The target is filamentous hemagglutinin from Pseudomonadota, possibly a single domain of it.

Target sequence: MNPQGLSEAARAWEKHAGRQDGTFEPLKGNVAQKNAAANKFVNEVLGNPNTIKAELSRGGIEYRLLDGKGIRYNADGSFSGVLDPKRNK

Starting nanobody, numbered sequentially along the chain: QVQLQESGGGLVMTGGSLRLSCAVSGRTDSIYSVAWFRQAPGKEREFVSGMNWLIDLTYSADSVKDRFTISRDKTKNTVYLQMNSLKPEDTAVYYCAANVGDPGASLSDLDKYNYWGQGTQVTVSS

Every structure and binding outcome here is a computed prediction, with no measurement behind it.

True or false: does the Gly104Leu candidate bind less tightly than the starting nanobody, our first baseline? True, and predicted binding is far weaker. Gly104, in CDR3, makes a backbone-to-backbone hydrogen bond with the target's Phe79. With leucine there, no reliable complex emerges. Such a close approach may leave no room for a side chain, or may need glycine's flexibility.

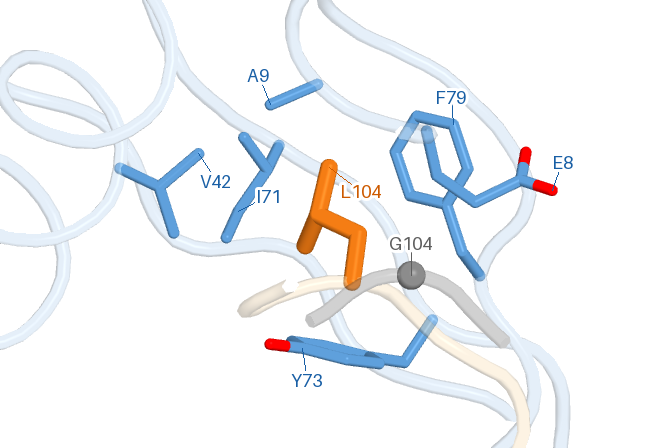
Gly104Leu near the target's Val42, Tyr73 and Phe79, with the old side chain gray, the new one orange and target residues blue. These views use one predicted model apiece and draw its polar contacts as dashes; only those that persist from model to model count as bonds in the text.

If the baseline acquires Tyr59Arg/Gly104Asn, which way does binding move? Sharply downward, the prediction says. Tyr59 in CDR2 rests against the target's Asp76, which arginine might be expected to suit, but the candidate finds no convincing binding position. Losing Gly104 again is a plausible cause, although the two substitutions cannot be separated.

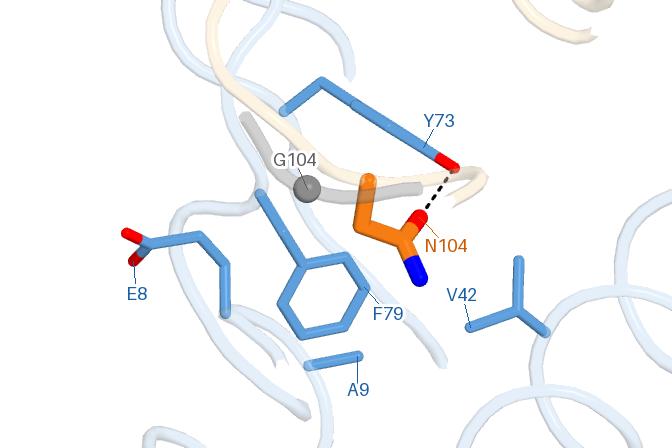
Gly104Asn with the target's Glu8, Tyr73 and Phe79.

What verdict describes the effect of Leu57Pro/Ala105Arg? Decline, and a large predicted one. Leu57 in CDR2 only grazes the target's loop from Asn74 to Gly77, while Ala105 in CDR3 brushes its Glu8, Gly77 and Ser78. After the substitutions, the modelled placement is unreliable. Proline could distort CDR2 or arginine could crowd CDR3, but such light contacts cannot tell us which.

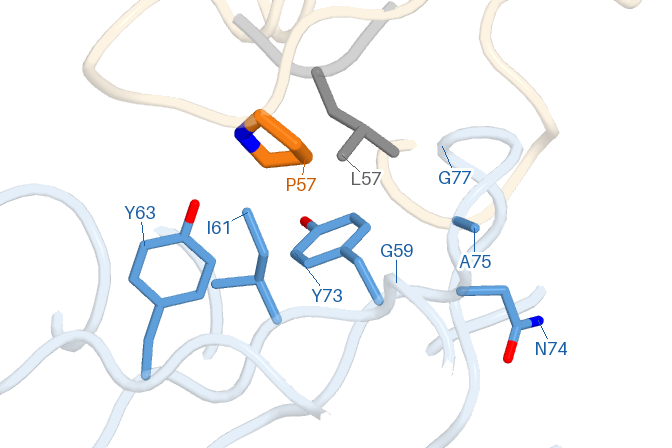
Leu57Pro beside the target's Ile61, Tyr73, Asn74 and Ala75.

Is it true that Asn52Tyr binds less tightly than the baseline? False; it is predicted to bind more tightly. Asn52 in CDR2 hydrogen-bonds to the backbone of the target's Gly77. Tyrosine keeps that bond and also lays its ring against Gly77 and Tyr73, which probably helps by burying more surface.

The rest of the interface adjusts. The binder's Asp56 gains a salt bridge to the target's Lys53 and a backbone hydrogen bond to Tyr63, though it also approaches the like-charged Glu55. CDR3 gives up hydrogen bonds from Gly104 to the target's Phe79, and from Ser106 and Leu107 to its Asp76. Tyr52 joins the baseline.

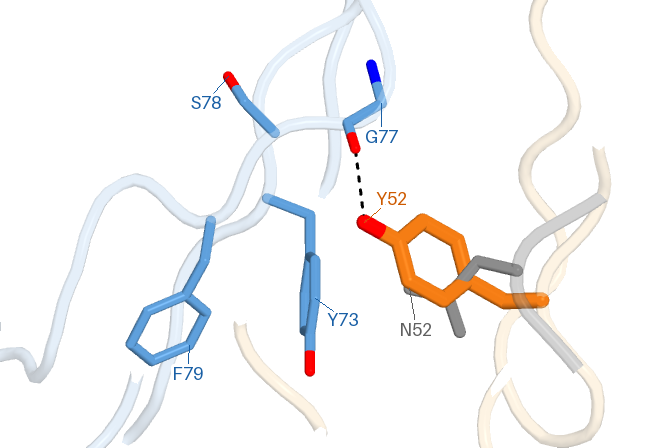
Asn52Tyr with the target's Tyr73, Gly77 and Ser78.

Suppose the baseline takes on Ser106Tyr: where does binding go? Steeply down, according to the prediction. Ser106 in CDR3 now sits against the target's Ser78, and tyrosine leaves the nanobody without a dependable pose. A broad, rigid ring may fit poorly beside this small polar loop.

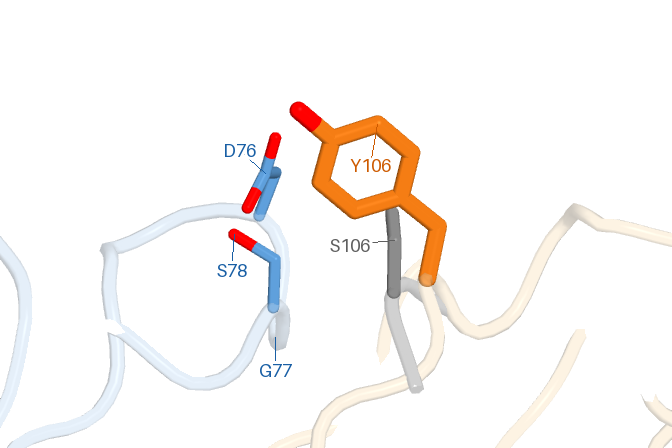
Ser106Tyr next to the target's Asp76, Gly77 and Ser78.

What follows from Asp102Asn/Lys112Asn? Decline, by a wide computed margin. Asp102 in CDR3 lies against the target's Ser7 and Glu8 and hydrogen-bonds to the backbone of Glu8 and Ala9. Asparagine removes the charge repulsion with Glu8, but only skims Ser7 and Asn39.

Further along CDR3, Lys112's salt bridge to Glu8 becomes an ordinary hydrogen bond, and the binder's Leu54 slips off the target's Leu46. Together, these losses seem to outweigh the relief from repulsion.

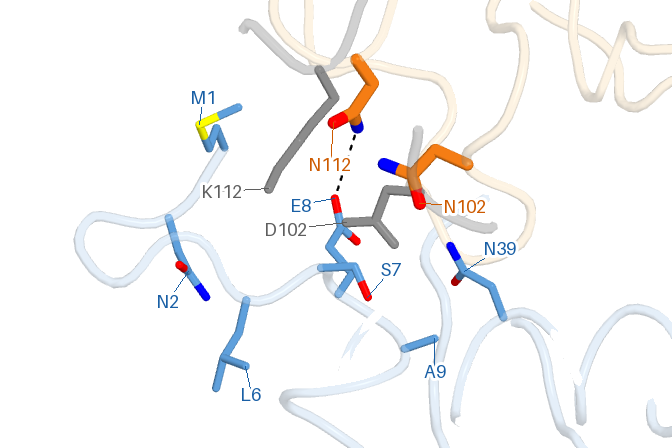
Asp102Asn/Lys112Asn around the target's Ser7, Glu8, Ala9 and Asn39.

True or false: does Tyr52Arg loosen binding relative to the baseline? True, and greatly so in the model. Arginine still touches the target's Tyr73 and bonds to the Gly77 backbone, but no longer packs against Gly77. The binder's Leu57 gains contact with Tyr73, while Leu54 leaves the target's Leu46 and Asp56 loses its salt bridge to Lys53. The hydrogen bond alone is evidently insufficient, and the aromatic ring may help seat all of CDR2.

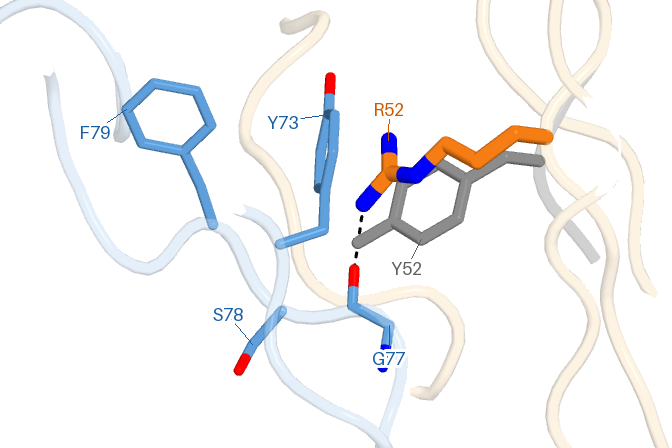
Tyr52Arg with the target's Tyr73, Gly77 and Ser78.

Which direction would binding take with Leu54Asn/Ser106Lys? Upward, most likely. Leu54 in CDR2 packs against the target's Leu46, whereas asparagine makes only glancing contact with Leu46 and Tyr63. Lys106 keeps serine's contact with the target's Ser78, and the binder's Lys112 picks up contact with the target's Met1.

These contacts do not readily explain the gain, and neither substitution can claim it alone. Lysine is flexible and positive, which may suit a loop carrying Asp76. Both substitutions enter the baseline.

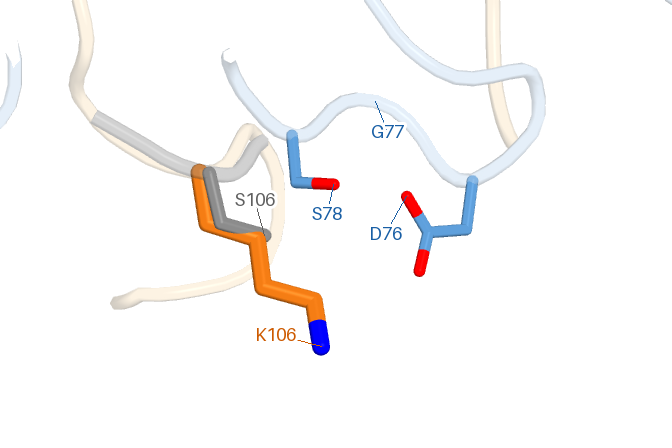
Ser106Lys beside the target's Asp76, Gly77 and Ser78.

What verdict sums up Ala105Thr? Decline, predicted to be severe. Ala105 has only faint contact with the target's Glu8 and Gly77, yet with threonine no trustworthy complex forms. The contacts offer little explanation, though a branched side chain might disturb the shape of CDR3.

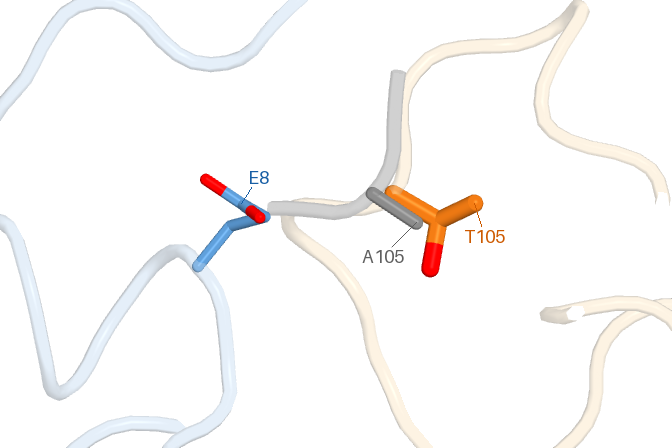
Ala105Thr near the target's Glu8.

Is it true that the reversion Tyr52Asn binds less tightly than the baseline? True, predicted binding falls. Asparagine hardly reaches the target's Gly77, so tyrosine's packing and hydrogen bond are both gone. In CDR3, Gly104 and Leu107 recover their backbone bonds to the target's Phe79 and Asp76, while Asp102 loses its bond to Ala9 and Leu107 its bond to Gly77. The exchange apparently cannot make up for the missing ring.

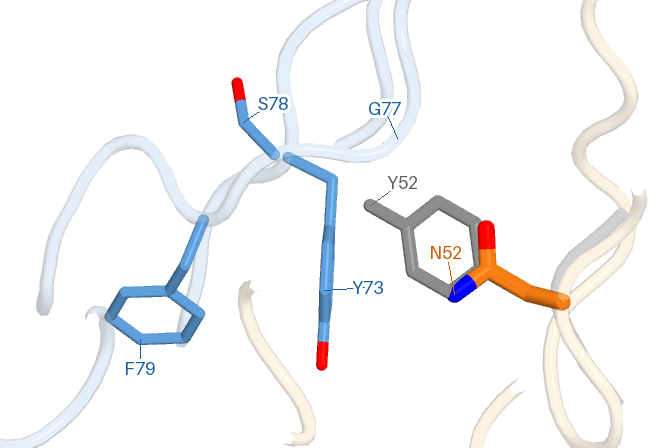
Tyr52Asn with the target's Tyr73, Gly77 and Phe79.

If the baseline gains Tyr32Lys/Pro103Gly, how does binding shift? Downward, in the prediction. Lysine at CDR1 position 32 preserves tyrosine's hydrogen bond to the target's Asn43. Glycine at CDR3 position 103 keeps the backbone bond to the target's Tyr73, but loses proline's packing against Ala9, Asn39 and Val42.

Neighboring Asp102 also loses its packing on the target's Ser7 and Glu8 and its bond to the Glu8 backbone. Proline may both fill space and stiffen the loop, although Lys32 could share the blame.

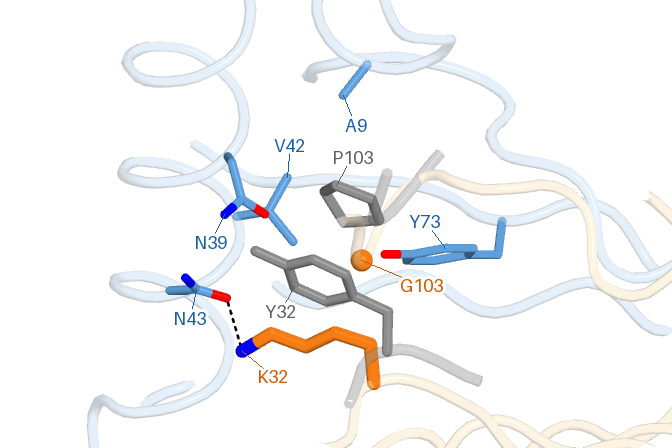
Tyr32Lys/Pro103Gly among the target's Ala9, Asn39, Val42, Asn43 and Tyr73.

Which word fits the effect of Tyr32Asn/Asp102Glu? Improvement, as computed. Asn32 only brushes the target's Asn43, where tyrosine made a hydrogen bond. Glu102 retains contact with the target's Ser7 and the bond to the Glu8 backbone, but drops the Glu8 packing and the Ala9 bond. The binder's Lys112 loses both its Met1 contact and its Glu8 salt bridge.

With so much lost, the contacts do not account for the result. Perhaps the shorter residue at 32 and the longer one at 102 fit well together. The pair is carried forward.

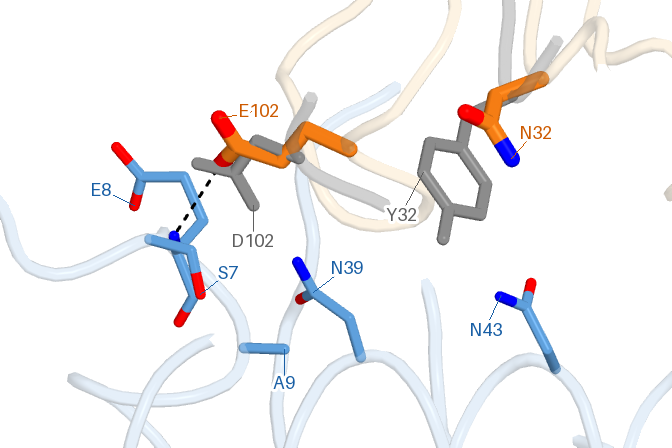
Tyr32Asn/Asp102Glu with the target's Ser7, Glu8, Asn39 and Asn43.

True or false: does Asn32Tyr bind less tightly than this baseline? True, with a large predicted loss. Asn32 has little contact with the target's Asn43, yet restoring tyrosine leaves no credible pose. Tyr32 was acceptable alongside Asp102, so the two positions appear coupled, and Glu102 may work only with a smaller residue at 32.

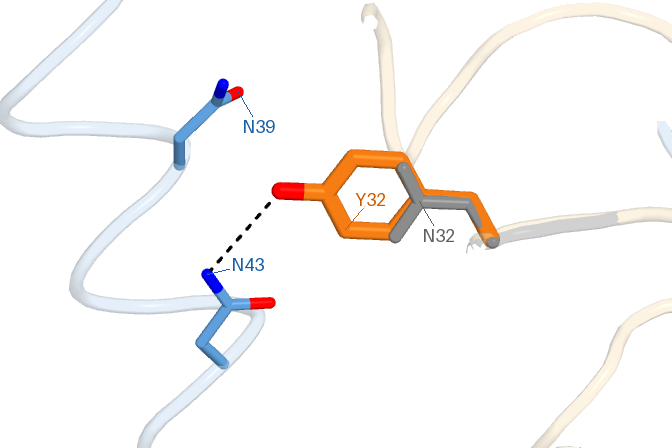
Asn32Tyr beside the target's Asn39 and Asn43.

Were the baseline to acquire Lys106Ser/Leu107Phe, where would binding head? Far downward, the model suggests. In this baseline, Lys106 forms a salt bridge with the target's Asp76 and rests on Ser78; serine offers just a hydrogen bond to Asp76. Phe107 packs against Asp76 as well as Gly77, and the backbone bond leucine made to Gly77 moves to Asp76.

The binder's Tyr59 gains contact with the target's Ala75, and Gly104 bonds to Phe79 again. However, Glu102 loses its bond to Glu8, and Pro103 its hold on Val42 and Tyr73. The lost salt bridge and the displaced loop could both contribute.

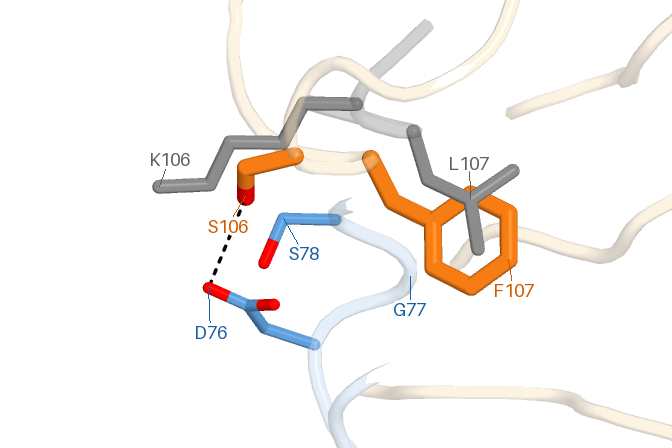
Lys106Ser/Leu107Phe along the target's Asp76, Gly77 and Ser78.

What does Pro103Thr/Gly104Met do to binding? Decline, and the predicted drop is steep. Pro103 nestles against the target's Asn39 and Val42 and bonds to Tyr73 through its backbone, while Gly104 lightly touches Glu8, Tyr73 and Phe79. The candidate cannot be placed with confidence. Replacing both proline and glycine probably reshapes this stretch of CDR3.

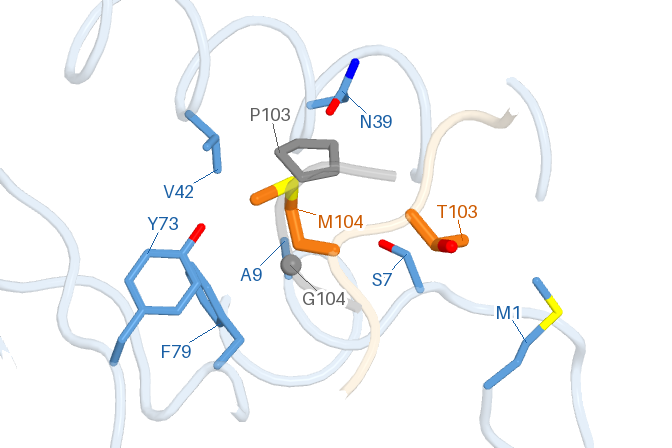
Pro103Thr/Gly104Met near the target's Asn39, Val42, Tyr73 and Phe79.

Is it true that Glu102Asn/Lys112Glu binds less tightly than the baseline? False; predicted binding is roughly equal. Asn102 still hydrogen-bonds to the target's Glu8, though the Ser7 packing goes. Lys112 was scarcely touching Glu8, and glutamate there gains a bond to the backbone of the target's Met1.

Glu112 and the binder's Asp109 both sit near the like-charged Glu8, while Asp56 escapes its repulsion with the target's Glu55. Gains and losses seem to cancel, and the baseline stays.

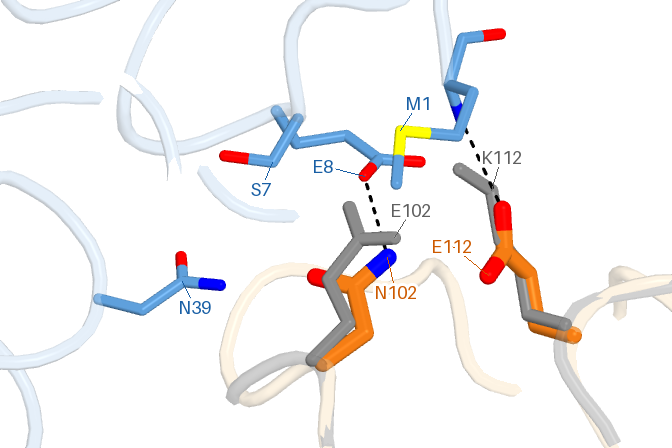
Glu102Asn/Lys112Glu with the target's Met1, Ser7 and Glu8.

If Glu102Leu/Pro103Glu enters the baseline, which way does binding go? A long way down, by prediction. Glu102 had engaged the target's Ser7 and Glu8, and Pro103 its Asn39, Val42 and Tyr73. Neither replacement keeps a stable contact, and the nanobody docks differently. Leucine's side chain cannot hydrogen-bond, and glutamate is a poor match for nonpolar Val42, so either could be responsible.

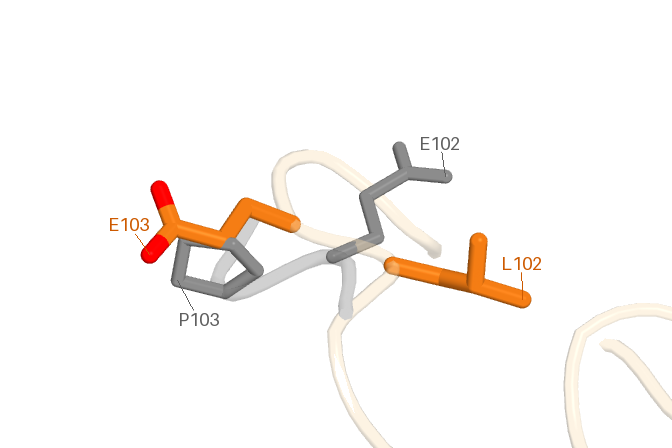
Glu102Leu/Pro103Glu with the old binder laid onto the new pose and no target residue close enough to draw.

The best design overall carries Tyr32Asn/Asn52Tyr/Leu54Asn/Asp102Glu/Ser106Lys. It is predicted to bind far better than the starting nanobody, with a confidently modelled interface.

Final sequence: QVQLQESGGGLVMTGGSLRLSCAVSGRTDSINSVAWFRQAPGKEREFVSGMYWNIDLTYSADSVKDRFTISRDKTKNTVYLQMNSLKPEDTAVYYCAANVGEPGAKLSDLDKYNYWGQGTQVTVSS

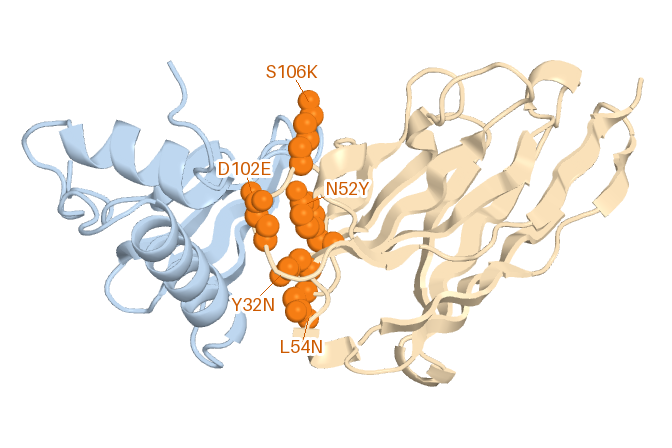
The final complex, with the target pale blue, the binder pale orange and side chains that differ from the start as orange spheres.

For this target, the predictions favor an interface carried by CDR2 and CDR3. In CDR2, the best-supported choice is tyrosine at 52, which covers the target's Tyr73 and Gly77 and bonds to the Gly77 backbone. Around it, nonpolar Ile55 meets the target's Leu46, Tyr63 and Tyr73, acidic Asp56 pairs with Lys53, Leu57 rests on Ile61, and Tyr59 on Asp76.

In CDR3, they favor a hydrogen-bonding side chain at 102 facing the target's Glu8, proline at 103 against Asn39 and Val42, and small residues at 104 and 105. Lys106 supplies a positive charge for the target's Asp76, and Leu107 holds Gly77, although both were varied only alongside other substitutions.

The predictions argue against enlarging Gly104 or Ala105, replacing Pro103, putting arginine or asparagine at 52 or tyrosine at 106, and pairing Tyr32 with Glu102. Even residues that hardly touch this target can decide whether the modelled complex holds together.